Mutating an antibody Fv against Cas2

The antibody covered a patch of two helices, a connecting strand and loop, and the N-terminus of the CRISPR-associated endoribonuclease Cas2 from a Chloroflexota bacterium. All structures and binding effects described here came from a prediction model, not from laboratory measurement.

Target sequence: MRYLISYDLRAPNRDYERLYSALDGIGAKRVLESAWAVQVTNMGAAGIRDWVRQYTDDDDGVLVSPLQTDWAAWRAQVNINDV

Starting Fv: VH: QVQLQQSGPGLVKPSGTLSLTCAVSGASISDYDYWSWVRQSPGRGLEWIGGIYYSGETDYSPSLKSRVTMSVDQPKNQFSLHLTSVTAADTAVYYCARGDGMKQYWGQGTLVTVSS VL: DIQLTQSPSSLSVSVGDRVTITCRASQAILNILAWYQQKPGKAPKLLLYAADKLQSGVPSRFSGSGSGTDFTLTISSLQPEDFATYYCQHYFNGVFFGGGTKVEIK

Predicted complex (target, then binder):
């Protein structure tokens, strides 16, 4: 299943390079500055959220939602069909 | 406490269909996104068969995907496995499980023997 | 596909021993590894996830380490109830289990 991972990083001076490296390590592709798409098996949204939260602070927001074929993007960094 | 109780026949003839059901108690099946089946045999070890999302979407092991189907019965709070065209290589203990990624809850296991 | 190689395949040990089991992945898997304990006739029981995080209700003598390709499960002082078979699992973008490590009484 394909998922959208979105976050709200609330501390502007934090180094989130660990988060970006981890998302890259699972094969996620950056769609927007705070949104990534990933192809996953054997995991639901809650499991992905909990995994992502290892790389964020407790005051950061994390949203994980399935992506269906009816999606649209404007000025995306990648085509979601290539995820 | 969440519990998974398996049911289904333990003996299946070759070329037949293996059918198992996992009844969930202590929680609604709609409370979680992903429900799965794993099997274990002496020659093959632990092997993930696949899983079903609450939405009805499925993930199947590539080696089994042509023969496997899974379903959710929300009114009965159950999910089921069907494996067609079975052979002796499908003889194993079958487990249902719940968990996103890692499996926190497991059924009791059902030995299914494929024999003439 | 990712292969997980556990070693050793079996151990003969005594109560109180420090036990170390390894799991090696054929390619990098970050920290996306779980450990299970299984006793004869029973379903596997989750011990650890994310390589080093202890599942609720699991005794603190169990610990995990590693990331990338090399992972270790450690039992600091083996108890009689710890004689079992132990499995590692990678659980992202495919589901792969190790072949198991049987821990037996010496």
């Amino acid at each position: 299943m394909r998922y959208l991972i979105s976050y709200d990083l609330r501390a502007p001076n934090r180094d989130y390079e660990r988060l970006y490296s981890a998302l890259d390590g699972i094969g996620a592709k950056r769609v927007l500055e705070s949104a990534w798409a990933v192809q996953v098996t054997n995991m639901g949204a809650a499991g992905i959220r909990d995994w992502v939260r290892q790389y964020t602070d407790d005051d950061d927001g994390v949203l994980v939602s399935p992506l269906q074929t009816d999606w649209a993007a404007w000025r995306a960094q990648v085509n979601i069909n290539d995820v | 406490q969440v519990q998974l109780q398996q049911s289904g026949p333990g003996l299946v003839k070759p070329s037949g269909t293996l059918s198992l059901t996992c009844a969930v108690s202590g929680a609604s099946i709609s409370d979680y996104d992903y429900w799965s089946w794993v099997r274990q045999s002496p020659g093959r070890g632990l092997e993930w068969i696949g899983g079903i999302y609450y939405s009805g979407e499925t993930d199947y092991s590539p080696s089994l995907k042509s023969r496997v189907t899974m379903s959710v019965d929300q009114p009965k709070n159950q999910f089921s496995l069907h494996l067609t065209s079975v052979t002796a290589a499908d003889t194993a203990v079958y487990y249902c499980a719940r968990g996103d990624g890692m499996k926190q809850y497991w059924g009791q296991g059902t030995l299914v023997t494929v024999s003439s | 596909d990712i292969q997980l190689t556990q070693s050793p395949s079996s151990l003969s040990v005594s109560v109180g021993d420090r036990v170390t089991i390894t799991c090696r992945a054929s390619q990098a898997i970050l920290n996306i590894l779980a450990w299970y304990q299984q006793k004869p006739g029973k379903a596997p029981k989750l011990l650890l996830y994310a390589a080093d995080k202890l599942q609720s209700g699991v005794p603190s003598r169990f610990s995990g380490s590693g990331s990338g390709t090399d992972f270790t499960l450690t039992i600091s002082s083996l108890q009689p109830e710890d004689f079992a078979t132990y499995y590692c699992q990678h659980y992202f973008n495919g589901v792969f289990f190790g072949g198991g490590t049987k821990v037996e009484i010496k």

Antibody residues are labelled heavy or light and numbered sequentially along each chain; their contact partners all belong to Cas2. Each mutant was compared with the parent, the best design up to that point.

1. Heavy Tyr34Gln (CDR-H1) was combined with heavy Asp100His (CDR-H3). Tyr34 had rested against Asn42, while Asp100 lay over Gly44 and Gly47, hydrogen-bonding to the latter's backbone. In this binder, the pair sharply reduced predicted binding. The model could not place the mutant reliably, so no contacts were available to explain the loss.

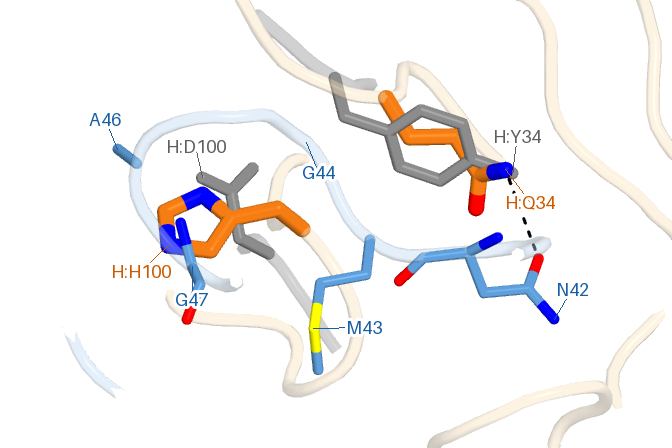
Heavy Tyr34Gln and Asp100His near Asn42, Gly44 and Gly47, with old side chains gray, new ones orange and target residues blue. Throughout, dashed lines are the polar contacts of just the one model drawn; the description keeps to bonds found in a majority of the models.

2. Light Ala50Val (CDR-L2) and light Gln89Tyr (CDR-L3) replaced residues that only grazed Gln54 and Asn42, respectively. In this mutant, the modelled association was about as strong as in the parent. Val50 leaned against Gln54 and Tyr89 hydrogen-bonded to Asn42, but these contacts apparently brought no net benefit, and neither mutation was kept.

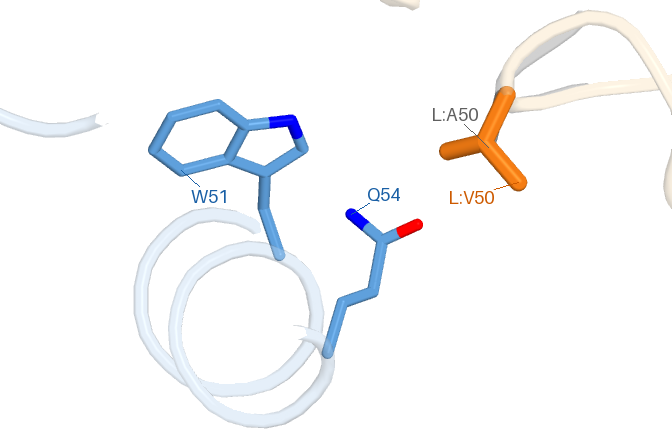
Light Ala50Val beside Trp51 and Gln54.

3. Light Gln89Leu came with light Gly94Thr, both in CDR-L3. Gln89 had brushed Asn42, and the Gly94 backbone had hydrogen-bonded to Thr41. On introducing them, we saw looser predicted binding. Leu89 made no lasting contact and Thr94 lost the Thr41 bond, although light Asn93 gained one there and light Phe92 reached Ile48. A branched residue may have disfavored a backbone shape that glycine allowed.

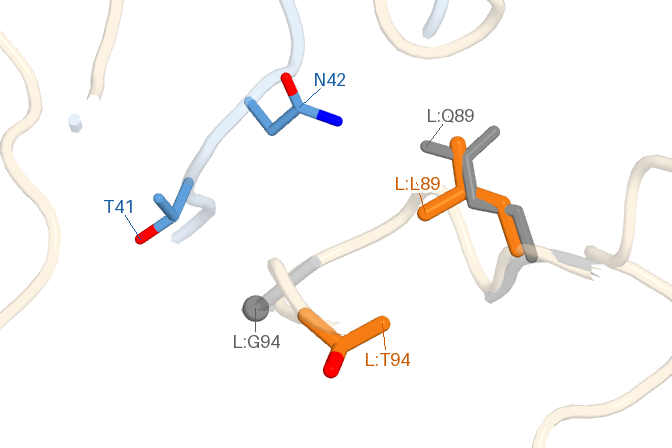
Light Gln89Leu and Gly94Thr near Thr41 and Asn42.

4. Heavy Asp59Thr (CDR-H2) was paired with light Asn31Gln (CDR-L1). Asp59 had touched Thr41 and bonded to the Asn42 backbone; Asn31 had hydrogen-bonded to Trp51 and Gln54. According to the model, the pair likely diminished binding greatly. Thr59 kept only the Thr41 contact, and Gln31 had no stable partner. Both remained polar, so their reach and geometry were probably what failed.

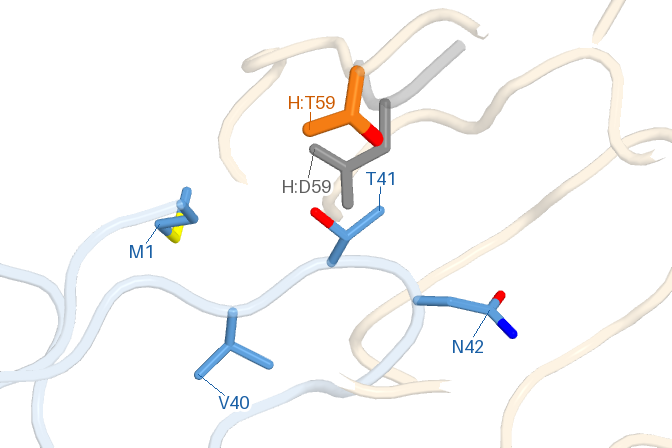
Heavy Asp59Thr with Met1, Val40, Thr41 and Asn42.

5. Heavy Asp100Glu lengthened the acid lying over Gly44 and Gly47, and light Ile32Leu reshaped a CDR-L1 residue touching Trp51. As a result, predicted affinity was neither clearly gained nor lost. Leu32 still met Trp51, while Glu100 disengaged. Heavy Tyr53 lost its packing with Met43, and heavy Asp59 traded packing for a hydrogen bond at Thr41. The Asp100 contacts seemed dispensable in this setting, and the parent was retained.

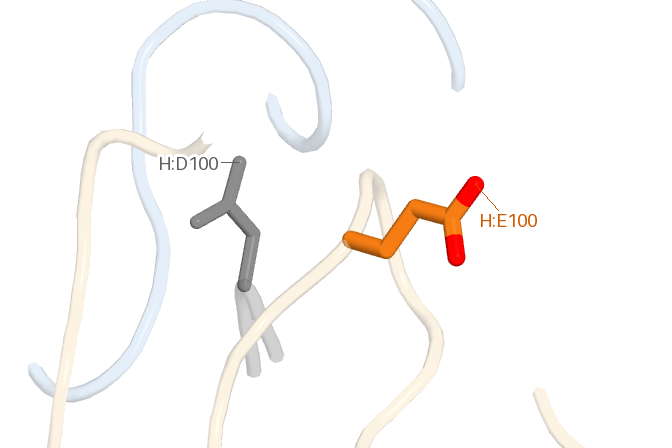
Heavy Asp100Glu, with the parent superimposed on the mutant's pose and no target residue near enough to draw.

6. Light Asn31Ser shortened the hydrogen-bonding partner of Trp51 and Gln54, and was combined with light Ile32Leu, also against Trp51. Computed affinity was lower than the parent's. Leu32 kept its contact, but Ser31 held neither partner and light Leu30 left Gly25. Since mutant 5 had tolerated Leu32, serine was the likelier cause. With glutamine also failing to engage, asparagine appeared to have the appropriate length.

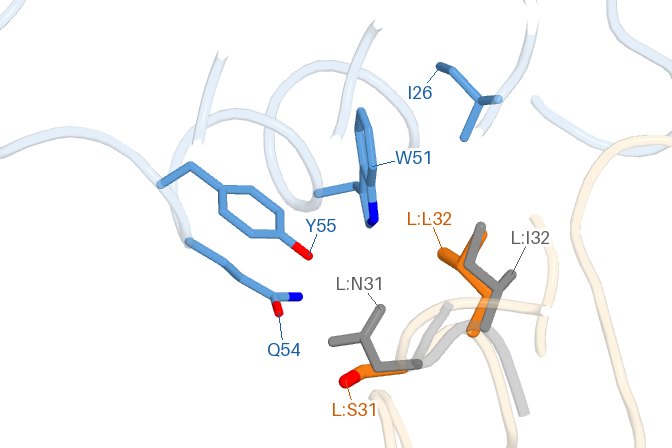
Light Asn31Ser and Ile32Leu near Ile26, Trp51, Gln54 and Tyr55.

7. Heavy Asp100Glu, over Gly44 and Gly47, was joined by light Phe92Gln in CDR-L3. Phe92 had sat against the hydrophobic cluster of Ile26, Val40 and Met43. In this binder, the mutations severely reduced predicted binding. No dependable docking arrangement emerged. Glu100 had been tolerated earlier, so suspicion fell on placing a polar amide against that cluster.

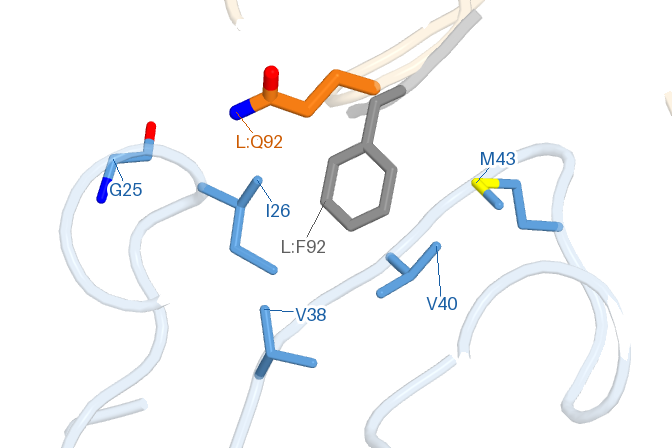
Light Phe92Gln near Ile26, Val40 and Met43, with the mutant superimposed on the parent's pose.

8. Heavy Asp100Asn neutralized the acid by Gly44 and Gly47, while light Phe92Tyr added a hydroxyl to the ring against Ile26, Val40 and Met43. In this mutant, the predicted association was far weaker than in the parent. Its position on the target was too uncertain to read contacts from. The hydroxyl may have suited the nonpolar cluster poorly, but the two effects could not be separated.

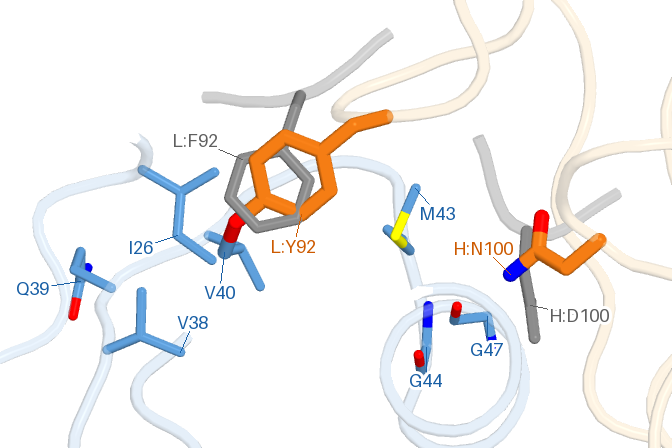
Light Phe92Tyr and heavy Asp100Asn with Ile26, Val40, Met43, Gly44 and Gly47.

9. Light Ala50Tyr enlarged a residue that scarcely reached Gln54, and light Phe92Leu shrank the one against Ile26, Val40 and Met43. With these introduced, we saw tighter predicted binding. Tyr50 lay against Trp51 and Gln54 and hydrogen-bonded to the Trp51 backbone. Leu92 preserved the hydrophobic contacts, and light Asn93 gained a bond to the Thr41 backbone. Tyrosine's reach along the helix and a more compact fit at 92 may both have helped. This mutant became the parent.

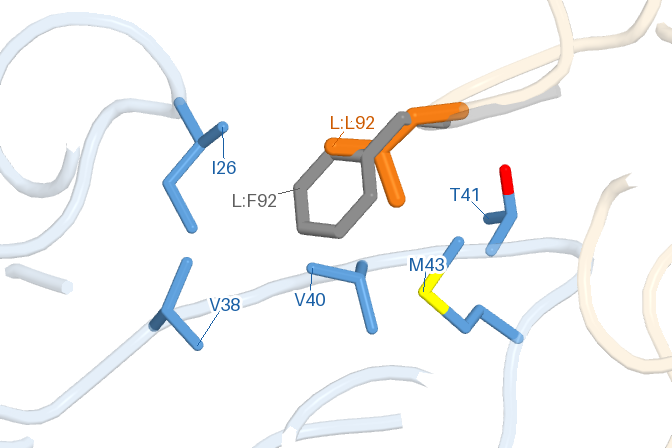
Light Phe92Leu among Ile26, Val38, Val40, Thr41 and Met43.

10. Heavy Glu57Val (CDR-H2) altered a contact with Met1. It came with light Tyr91Phe (CDR-L3), where tyrosine had touched Met43 and bonded through its backbone to Asn42. By the model's account, the pair likely diminished binding. Val57 still met Met1, but Phe91 only skimmed Thr41, Asn42 and Met43. The lost bond had involved the main chain, so any role for the hydroxyl was presumably indirect, perhaps in positioning the loop.

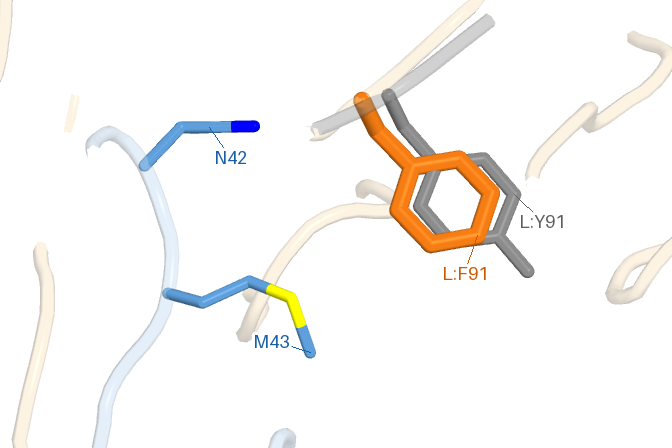
Light Tyr91Phe beside Asn42 and Met43.

11. Heavy Glu57Asp shortened the acid against Met1, and light Leu92Asn changed the residue facing Ile26, Val40 and Met43. As a result, much predicted affinity was lost. Asp57 kept its contact, whereas Asn92 came away from the cluster and light Tyr91 lost its bond to Asn42. As with glutamine, an amide seemed a poor match for this greasy surface.

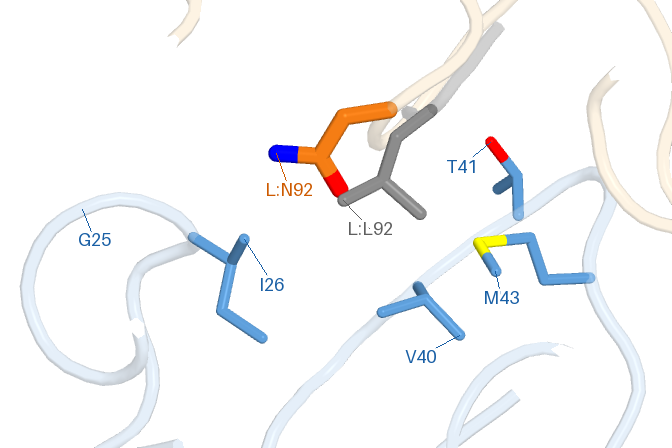
Light Leu92Asn near Ile26, Val40 and Met43.

12. Heavy Tyr34Asn was combined with heavy Tyr53Trp (CDR-H2). Tyr34 had touched Asn42; Tyr53 had contacted Met1 and Met43 and bonded to the Met43 backbone. Computed affinity was higher than the parent's. Trp53 spread across Asn42, Met43 and Gly44, while Asn34 made only glancing contact. Heavy Tyr32 now met Ala46 and bonded to the Ala45 backbone, though heavy Asp100 packed less against Gly47. The smaller residue at 34 may have made room for the broad indole. Both mutations were carried into the new parent.

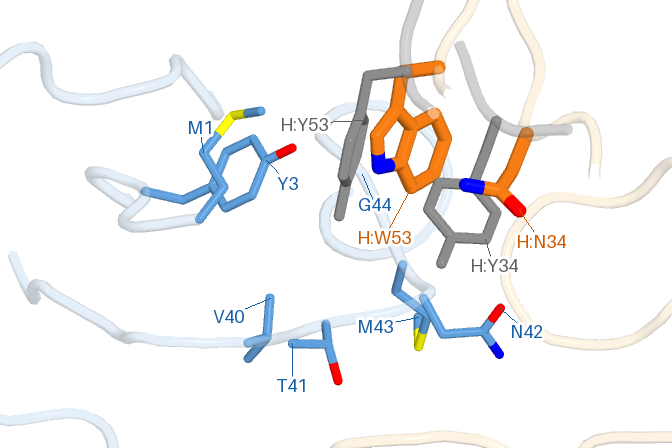
Heavy Tyr34Asn and Tyr53Trp beside Asn42, Met43 and Gly44.

13. Light Tyr50Phe removed the hydroxyl from the residue contacting Trp51 and Gln54, and light Leu92Tyr put a ring against Ile26, Val40 and Met43. In this binder, they greatly reduced predicted binding. Phe50 touched more of the surface but lost the Trp51 backbone bond. Tyr92 bonded to the Ile26 backbone yet left Met43, and light Tyr91 lost its Asn42 bond. The added contacts apparently could not repay these losses.

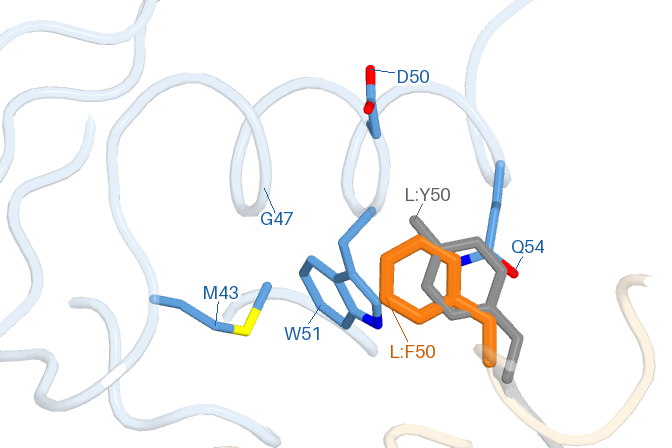
Light Tyr50Phe with Met43, Asp50, Trp51 and Gln54.

14. Heavy Trp53Val replaced the indole covering Asn42, Met43 and Gly44, and light Tyr91Gln replaced the ring contacting Met43, on a residue bonded to Asn42. In this mutant, the modelled association was much weaker than in the parent. Val53 merely brushed Met1, and Gln91 bonded to the Asn42 backbone but left Met43. Heavy Tyr32 and Asp100 also lost bonds. Stripping aromatic cover from the target loop probably outweighed the new contacts elsewhere.

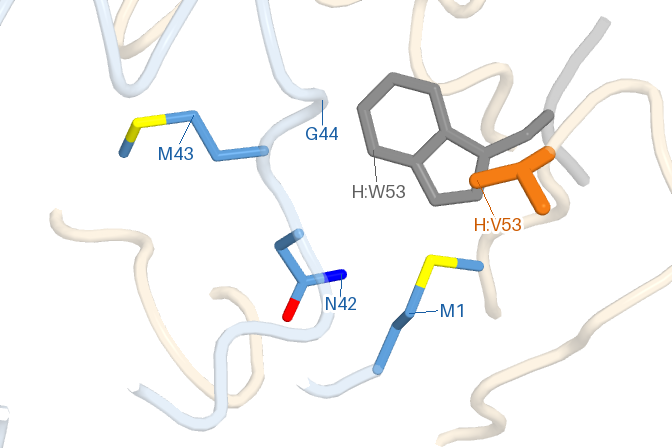
Heavy Trp53Val near Met1, Asn42, Met43 and Gly44.

15. Heavy Tyr32Lys (CDR-H1) accompanied heavy Gly101Leu (CDR-H3). Tyr32 had bonded to the backbone of Ala45 and Ala46, and the Gly101 backbone to Asn42. On introducing them, we saw far looser predicted binding. Neither new residue held the target, and light Tyr50 and Tyr91 lost their original bonds as contacts shifted. Leucine may have blocked the close main-chain approach that glycine permitted, though the loss of Tyr32 could also have contributed.

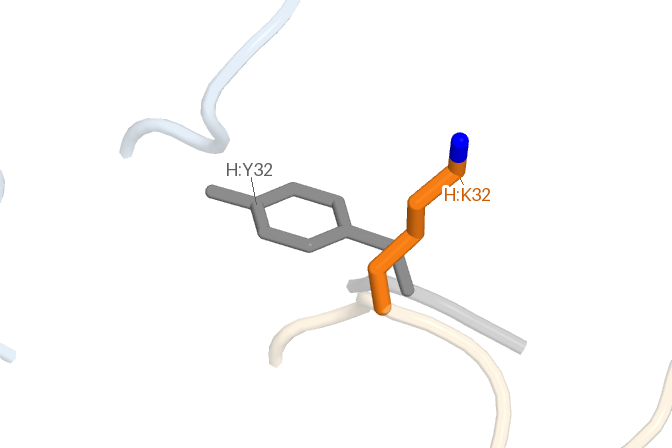
Heavy Tyr32Lys, with the parent superimposed on the mutant's pose and no target residue near enough to draw.

16. Heavy Gly101Asp and light Tyr91Asp placed acids at positions whose backbones had bonded to Asn42, with Tyr91 also touching Met43. The model indicated that they likely diminished binding severely. Asp91 still bonded to Asn42, but Asp101 lost its bonds and lay against Met43, and heavy Lys103 let go of Asn42. Charges beside methionine, at a crowded spot, were probably costly.

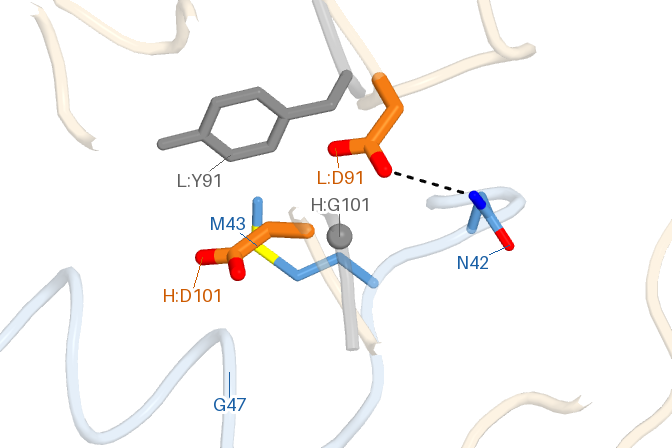
Heavy Gly101Asp and light Tyr91Asp around Asn42, Met43 and Gly47.

17. Heavy Gly101Asp, at the Asn42 contact, was next paired with light Tyr50Phe, at Trp51 and Gln54. As a result, predicted affinity fell steeply. Asp101 kept only part of the bonding to Asn42, and Phe50 again packed without the Trp51 backbone bond. New main-chain bonds from light Leu92 did not compensate. Each mutation had appeared in another poor mutant, suggesting that both the glycine and the hydroxyl mattered, though neither was tested alone.

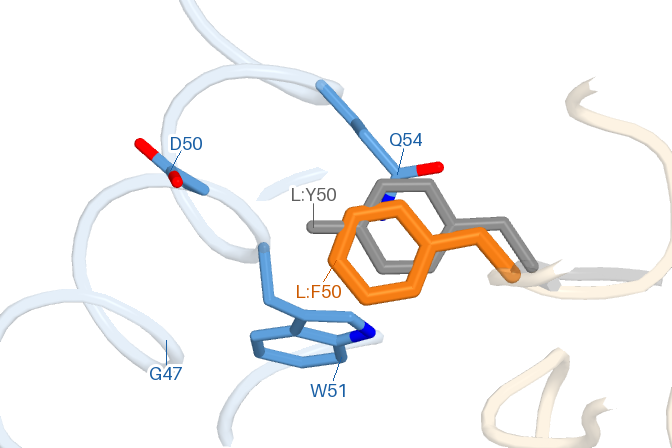
Light Tyr50Phe with Gly47, Asp50, Trp51 and Gln54.

18. Light Leu30Thr and Ile32Phe both lay in CDR-L1, where Leu30 had touched Ala22, Gly25 and Trp51, and Ile32 had touched Trp51. Computed affinity was far lower than the parent's. Thr30 contacted only Gly25 and Ile26, while Phe32 extended to Ile26 and Met43. Heavy Gly101 and Lys103 lost bonds to Asn42, suggesting that the bulky ring shifted the interface at the heavy chain's expense.

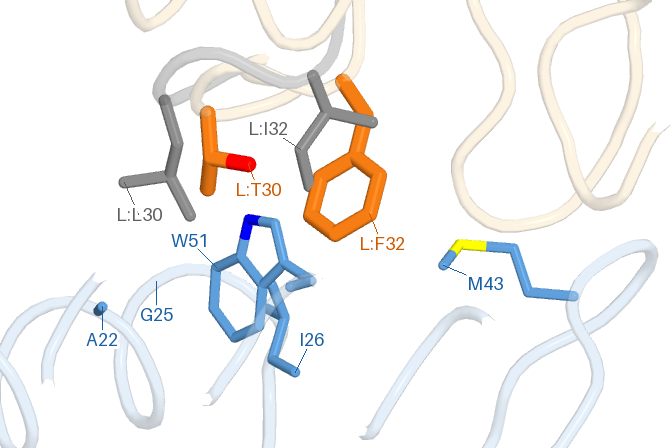
Light Leu30Thr and Ile32Phe among Ala22, Gly25, Ile26, Met43 and Trp51.

The best design overall was mutant 12, carrying light Ala50Tyr and Phe92Leu with heavy Tyr34Asn and Tyr53Trp. Its interface was modelled with confidence, and its predicted binding was far better than that of the starting Fv.

Final Fv: VH: QVQLQQSGPGLVKPSGTLSLTCAVSGASISDYDNWSWVRQSPGRGLEWIGGIWYSGETDYSPSLKSRVTMSVDQPKNQFSLHLTSVTAADTAVYYCARGDGMKQYWGQGTLVTVSS VL: DIQLTQSPSSLSVSVGDRVTITCRASQAILNILAWYQQKPGKAPKLLLYYADKLQSGVPSRFSGSGSGTDFTLTISSLQPEDFATYYCQHYLNGVFFGGGTKVEIK

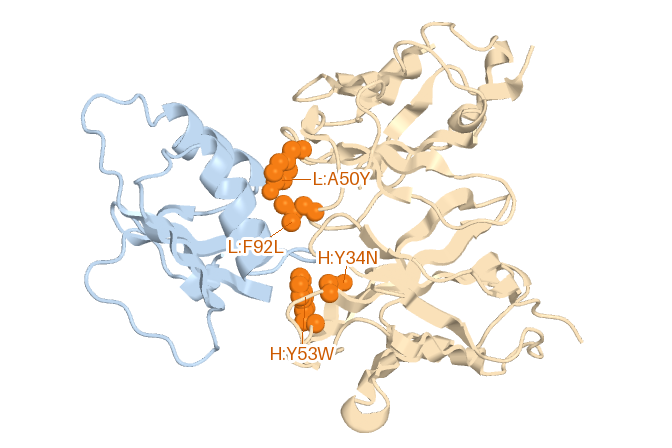
The final complex, with Cas2 pale blue, the Fv pale orange and the mutated side chains as orange spheres.

The predictions favored a binder that enclosed the target's Thr41 to Gly44 loop, above all Asn42. That meant glycine at heavy 101 and light 94 for close backbone bonding, polar partners in heavy Asp59 and Lys103, and aromatic cover from light Tyr91 and heavy Trp53, the latter alongside a small Asn34. Heavy Tyr32 secured the start of the following helix.

On the Ile26, Val40 and Met43 cluster, they favored a nonpolar residue at light 92, with leucine in the best design. Around Trp51 and Gln54, they preferred aliphatic residues at light 30 and 32, asparagine at 31 and a hydrogen-bonding tyrosine at 50. Because mutations came in pairs, these individual preferences remained inferences. The changes to avoid were amides or tyrosine at light 92, side chains on the two glycines, and extra packing that cost existing hydrogen bonds to Asn42 or Trp51.